Exploring side chain changes in a minibinder against an MBL fold metallo-hydrolase

The surface that this binder covered consisted mainly of two helical stretches and an adjoining loop, mixing acidic and nonpolar side chains. It belonged to an MBL fold metallo-hydrolase from Actinomycetes, and the 65-residue minibinder lay against it with two helices. All structures here were computed, so every effect on binding should be read as a prediction and not a measurement.

Target sequence: MDLVRTKGVFALDGQSFDVENNIWLVGDDREVLVIDAAHDAGPIIEGIDERRVVAIVCTHGHNDHINAALDVHGFVGQVPIALHDDDRMLWSQIYVARGPDMPLRDGQTFEVAGARLRVIHTPGHSPGGVCLYLESEGVLFSGDTLFKGGPGATGRSFSDFPTIIESIRTKLATDGPRPQFFLLPHRPQQ

Starting binder: MEELIKKTEELIKYFEKKLEKWKEKLEKGEDVELAKKKIEFYKGVIKKLKKKLEEYKKELEEENQ

Folding the sequences together gives this model.
């Protein structure tokens, strides 16, 4: 499991912020799944190295989680770009000519290097926000749903605080998987 | 399509700079075995990106017909 960090701009609702994003490469020395291809495809392609990409998965549709997805896809070729359909309007703010190839669904799984990643639909930060749970390791790729200090931000377009709290309570804390780690898409601010 | 062409051109420039950096390291005798591997990797990436760029340009011409 490898981490690529890229810098860029988060932009929504006429505002923009300098950010640094974590791109997770989950797999082994032969194949890899890419989580949240952000900002610069160059470092991501370099991190993939000569491995086969099985999928490009987006935890949600904000620009800083998708804005390198088409560039990486163009380089690696015939792999799906996966995003939950409830975030297609966010995707469409960034990409006009091409949509994602595969809708994410709650309970859907991805196989990579003999490991299984399970999709958990956790709306609130965005309507189509998902987490990816690597069951064999007890690792959660939480997107912007859950951070060490609490739930991800709400108050922007298409977000909802009661909804994110319900997602965390029912799917992650009470009735869902019990992960040992939370792997964040962003470098923590101090 | 034009956005994808622009991004591919930027990627080629990105990897061309990386290639030159490692060629300089090899010339100086620094990290020689790693430099040889990096040079081979970047040459392969650049070749693939140039091929993709030509495919995108062809697709753009077809869209404008």
């Amino acid at each position: 499991m490898d981490l690529v960090r890229t810098k860029g701009v988060f932009a929504l609702d006429g505002q923009s912020f300098d950010v640094e994003n974590n791109i997770w490469l989950v797999g082994d020395d032969r194949e890899v799944l890419v989580i949240d291809a952000a900002h610069d495809a160059g470092p991501i392609i370099e991190g993939i190295d000569e491995r086969r990409v099985v999928a490009i998965v987006c935890t949600h549709g904000h620009n800083d989680h998708i804005n390198a997805a088409l560039d990486v896809h163009g380089f690696v070729g015939q792999v799906p770009i996966a995003l939950h359909d409830d975030d297609r309007m966010l995707w469409s703010q960034i990409y006009v000519a091409r949509g994602p190839d595969m809708p994410l669904r709650d309970g859907q799984t991805f196989e990579v290097a003999g490991a299984r990643l399970r999709v958990i639909h956790t709306p609130g930060h965005s309507p189509g926000g998902v987490c990816l749970y690597l069951e064999s390791e007890g690792v959660l790729f939480s997107g912007d749903t859950l951070f060490k200090g609490g739930p991800g931000a709400t108050g922007r377009s298409f977000s909802d605080f009661p909804t994110i709290i319900e997602s965390i309570r029912t799917k992650l804390a009470t009735d869902g998987p019990r992960p040992q780690f939370f792997l964040l898409p962003h470098r923590p601010q101090q | 399509m034009e956005e994808l062409i622009k991004k591919t051109e930027e990627l080629i420039k990105y990897f061309e700079k990386k290639l030159e950096k490692w060629k300089e390291k090899l010339e100086k005798g620094e990290d020689v075995e790693l430099a040889k591997k990096k040079i081979e990797f970047y040459k392969g990436v650049i070749k693939k990106l140039k091929k993709k760029l030509e495919e995108y340009k062809k697709e753009l011409e077809e869209e404008n017909q």

Each variant was made from, and compared with, the best design so far, called the incumbent. Changes always refer to binder residues.

The first variant carried L11R, replacing a helix 1 leucine that rested against target A41 and I45. It was predicted to weaken binding greatly, and the starting design remained the incumbent. No reliable binding pose emerged, probably because a long, charged side chain was a poor match for this small nonpolar patch.

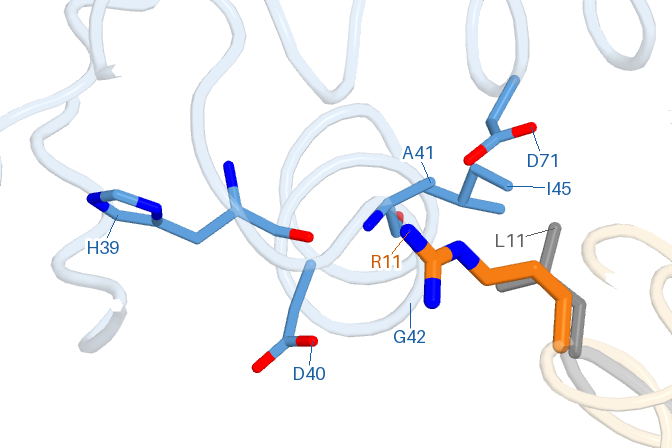
L11R is laid onto the starting pose, with the old side chain in gray, the new one in orange and target residues, including A41, G42 and I45, in blue. These views use one predicted model apiece and draw its polar contacts as dashes; some don't hold up in repeat predictions, and the text doesn't count them.

On helix 2, K52Q altered a lysine that only grazed target G74. Predicted affinity stayed about the same, and the change was not kept. Glutamine grazed G74 too, suggesting that the charge mattered little there.

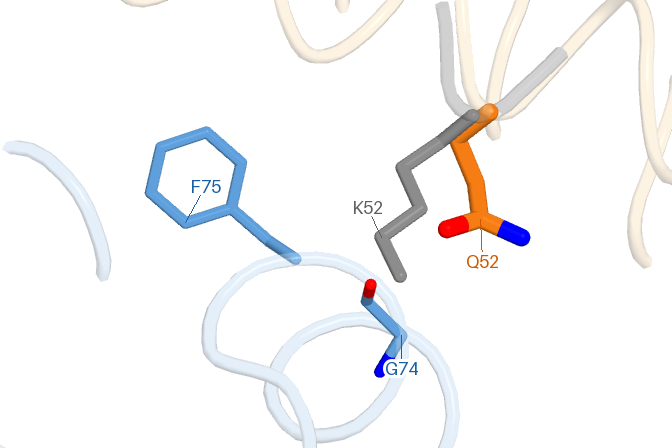
K52Q is shown beside target G74 and F75.

F15Y added a hydroxyl to a helix 1 ring that lay against target G42 and I45. The modelled interface deteriorated severely, so phenylalanine stayed. The variant could not be placed with confidence. A hydroxyl pressed against a nonpolar surface loses water without gaining a hydrogen bond partner, which may have been the cost here.

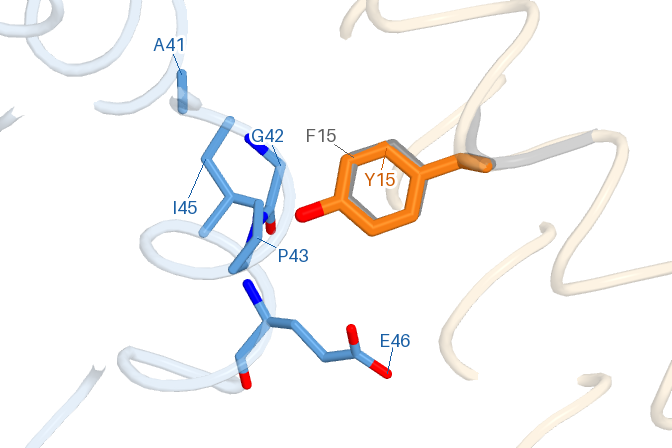
F15Y is overlaid on the starting pose near target G42, I45 and E46.

K37Y/F41W/K51A changed three positions on helix 2. Binder F41 had lain against target E46, D49 and E50, while neither lysine had a lasting contact. This variant was expected to be a stronger binder and became the incumbent.

Y37 now formed hydrogen bonds with target D49 and E50. W41 kept the old ring's contacts, reached target I45 and made a hydrogen bond to D49, while A51 did not engage the target. On helix 1, K7 gained a salt bridge with target D71, and Y14 and F15 settled against target E46. Tyrosine and tryptophan both pair a broad ring with a hydrogen bond donor, which plausibly suited the acidic loop, although the gain could not be assigned to any one change.

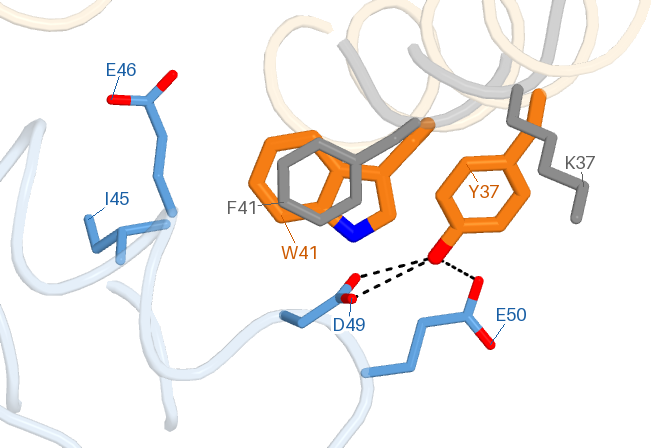
F41W and K37Y are shown with target I45, E46, D49 and E50.

L11F put an aromatic ring in place of the leucine, which in this incumbent touched target A41. Predicted affinity fell sharply, and the variant was set aside. It had no dependable pose, perhaps because the rigid ring needed more room than the target helix allowed.

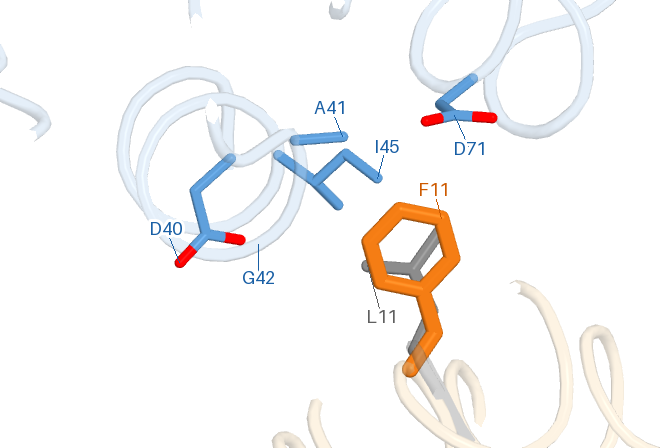
L11F appears next to target A41, G42 and I45.

In K18Q/V45F/Y56L, the helix 1 lysine had formed a salt bridge with target E46. On helix 2, the valine had rested on target F75 and the tyrosine had brushed G74 and R98. The predicted effect was strongly negative, and none of the changes was kept.

The binder adopted a different pose, with F45 against target L146, G150 and P151 and its backbone hydrogen bonded to that of K148. Q18 and L56 lightly touched target R178 and F161, respectively. Losing the salt bridge or crowding F75 could have disfavored the original pose, but these causes were not separated. New contacts alone are no evidence of a better design.

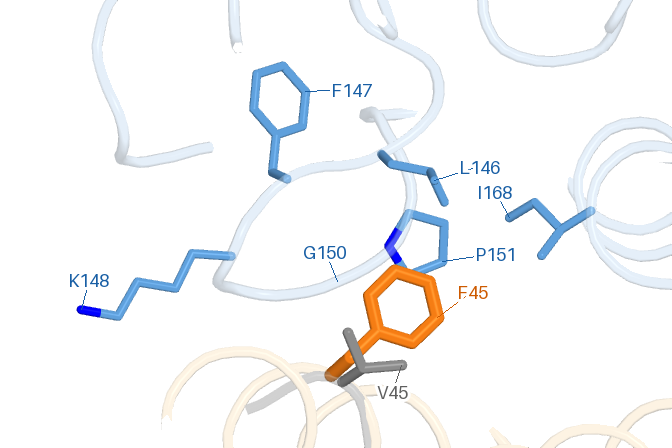
V45F is shown near target L146, K148, G150 and P151, with the incumbent laid onto the variant's pose.

W41Y exchanged the tryptophan that covered target I45, E46, D49 and E50 and hydrogen bonded to D49. The variant was expected to be a much weaker binder and was dropped. Its placement on the target was uncertain. Tyrosine can also donate a hydrogen bond, so the size of the tryptophan ring or the position of its donor probably mattered.

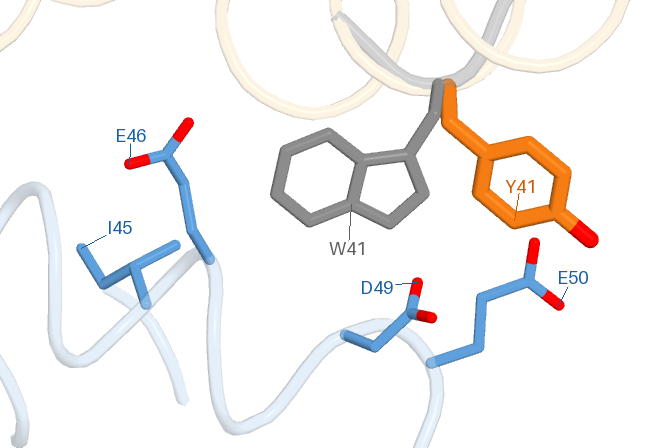
W41Y is laid onto the incumbent's pose beside target I45, E46, D49 and E50.

Y37R/W41F/V45I altered both residues that hydrogen bonded to the target's D49 and E50 loop, along with the valine on target F75. The modelled interface deteriorated markedly, leaving the incumbent in place.

R37 found no stable partner despite the acids nearby. F41 still lay against target E46, D49 and E50 but lacked the hydrogen bond and the contact with target I45, while the new isoleucine stayed on F75. Elsewhere, binder K7 lost its salt bridge to target D71, and binder Y14 and K52 lost their packing against E46 and G74, respectively. The missing hydrogen bonds were a likely contributor, though the three changes were tested together.

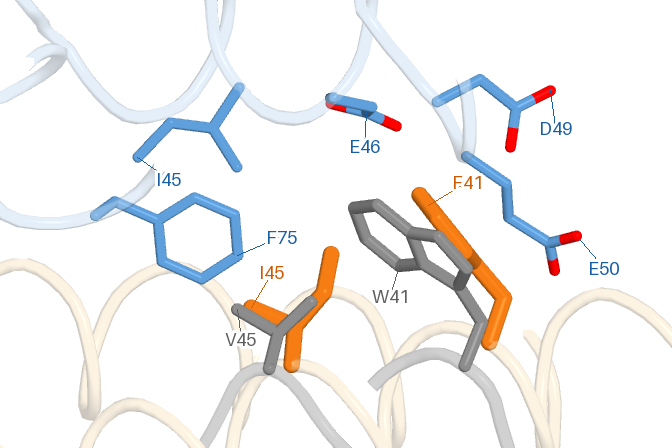
W41F and V45I are drawn with target I45, E46, D49, E50 and F75.

L11E introduced an acid where leucine met target A41. It was predicted to weaken binding severely and was discarded. No convincing pose was found. As with arginine, burying a charge on a nonpolar patch was the probable penalty.

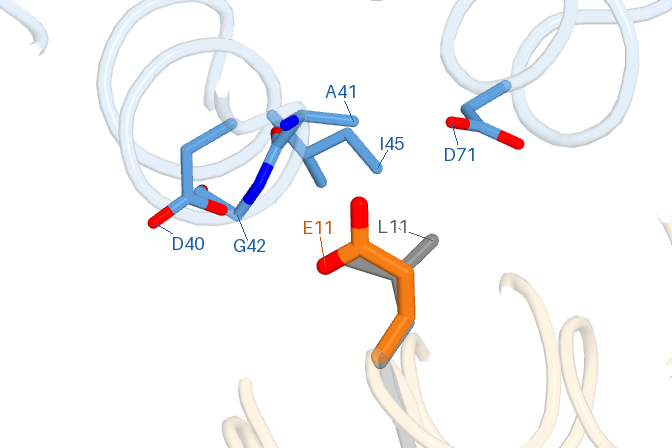
L11E is superimposed on the incumbent's pose near target D40, A41 and I45.

L4V/K18H/Y42L replaced a helix 1 leucine that touched target R98 and two partners of target E46: the lysine that formed a salt bridge and a helix 2 tyrosine that lay against it and supplied a hydrogen bond. Predicted affinity fell steeply, and the incumbent stood. The binder had no well-defined placement. Removing two polar interactions with E46 was a plausible cause, but the shorter side chain at position 4 may also have contributed.

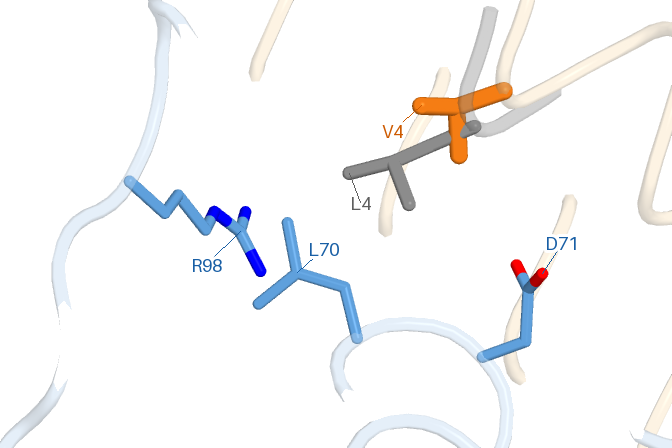
L4V is laid onto the incumbent's pose with target L70, D71 and R98.

L11G removed the side chain that rested on target A41. The predicted effect was large and negative, so leucine was retained. The model gave no trustworthy pose; glycine would leave a gap and can also destabilize a helix. Together with the arginine, phenylalanine and glutamate variants, this suggested a need for a nonpolar side chain of about leucine's size and shape.

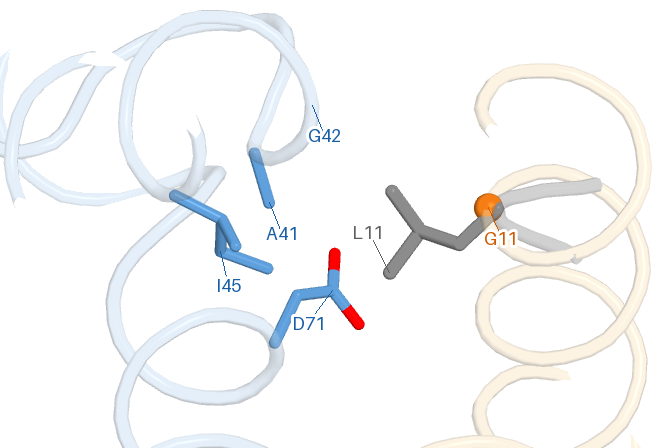
L11G is overlaid on the incumbent's pose beside target A41, G42 and I45.

L49S placed a small polar residue where a helix 2 leucine leaned on target F75. The change was predicted to strengthen binding, and this variant became the incumbent. Serine only skimmed F75, while binder L11 regained its contact with target I45 and binder F15 lost its contact with E46. The helices may have settled a little differently, but the contacts did not clearly explain the gain.

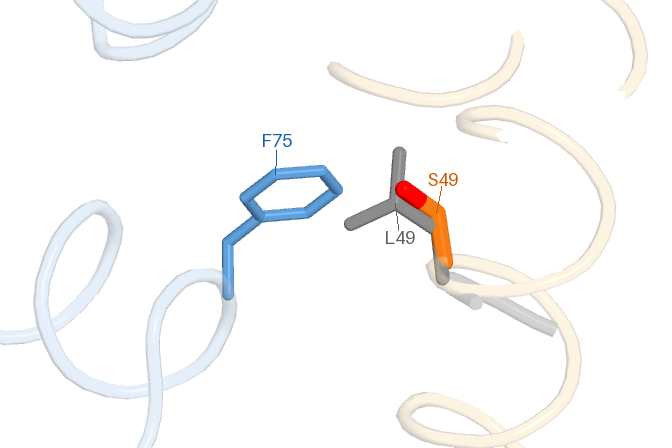
L49S is shown next to target F75.

K7R replaced a helix 1 lysine that, in this incumbent, lay against target D71 without a salt bridge. Predicted affinity rose, and the change was carried forward. Arginine kept the contact and formed a salt bridge with D71, probably because its longer reach and broad charged group met the carboxylate more easily.

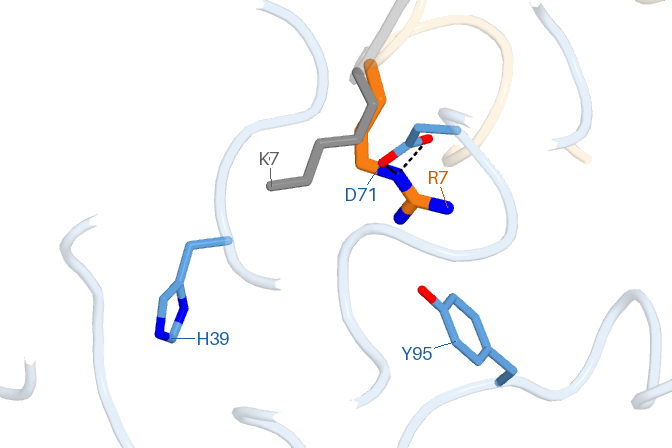
K7R appears with target H39, D71 and Y95.

K52Q was then tried on the new incumbent, where the lysine sat against target G74. The predicted effect was neutral, and lysine stayed. Glutamine held the same contact, and binder L4 gained one with target R98. Either side chain appeared able to cover G74.

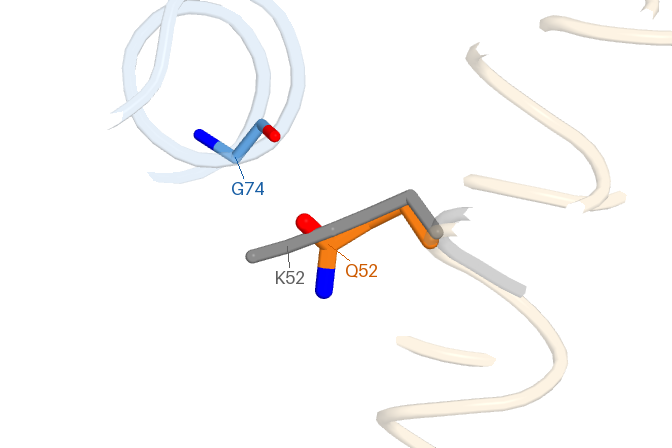
K52Q is drawn beside target G74.

E59L replaced a glutamate near the end of helix 2 that formed a salt bridge with target R98. The variant was expected to bind about as well and was not adopted. Leucine made no persistent contact, so the bridge seemed to contribute little, as is common for ion pairs exposed to water.

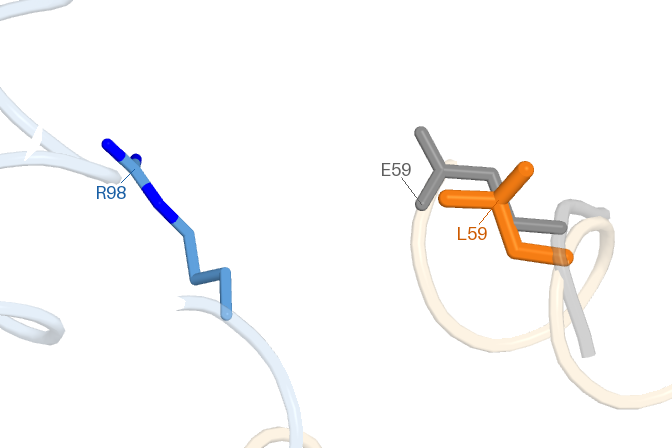
E59L is shown with target R98.

E16Q removed the charge from a helix 1 residue with no regular partner on the target. Predicted affinity was essentially unchanged, and the incumbent remained. Glutamine also lacked a partner, which probably explained the result.

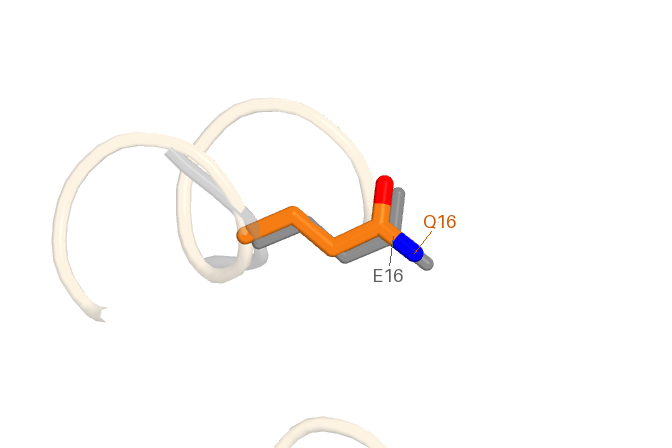
E16Q is shown with no target residue close enough to draw.

D31E lengthened an acidic side chain in the binder's loop, where aspartate made no sustained contact with the target. The modelled interface neither improved nor deteriorated appreciably, and aspartate was kept. Glutamate likewise made none, presumably because the position lay too far from the target.

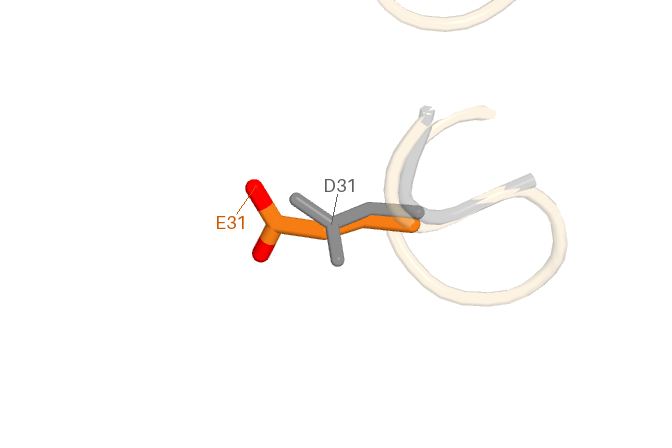
D31E is shown with no target residue in drawing range.

The best design overall carried K7R/K37Y/F41W/L49S/K51A. It was expected to be a much stronger binder than the starting design, and its interface was modelled with confidence.

Final binder: MEELIKRTEELIKYFEKKLEKWKEKLEKGEDVELAKYKIEWYKGVIKKSKAKLEEYKKELEEENQ

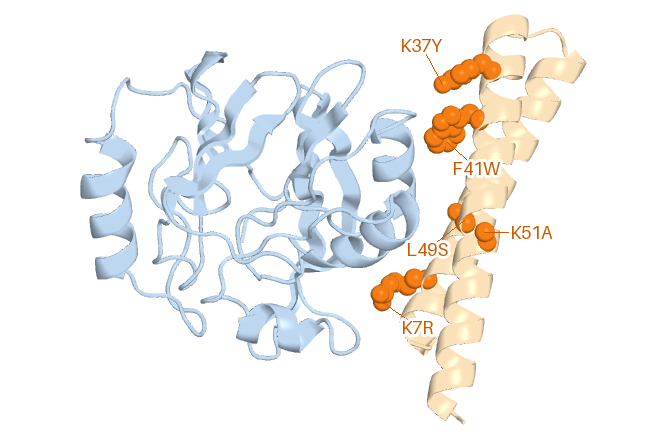
The whole final complex is shown with the target in pale blue, the binder in pale orange and the side chains that differ from the start as orange spheres.

For this target, the predictions favored a closely fitted nonpolar center surrounded by partners for its acidic residues. At the center, binder L11 and F15 covered target A41, G42 and I45, with leucine preferred at 11 and a ring without a hydroxyl at 15. Around them, the preferred design offered arginine at 7 to target D71, and Y14, K18 and Y42 to target E46. The target's D49 and E50 loop was best met by aromatic hydrogen bond donors, binder Y37 and W41. Near target F75, the models favored serine over leucine at 49, alongside binder V45 and K48. Support was less direct for positions 18, 37, 42 and 45, which changed only in combinations, and for 14 and 48, which were never varied.

The predictions argued against charge, an aromatic ring or glycine at 11, tyrosine at 15 or 41, and combinations that stripped polar partners from target E46, D49 or E50. They were largely indifferent to the changes tried at binder positions 16, 31, 52 and 59.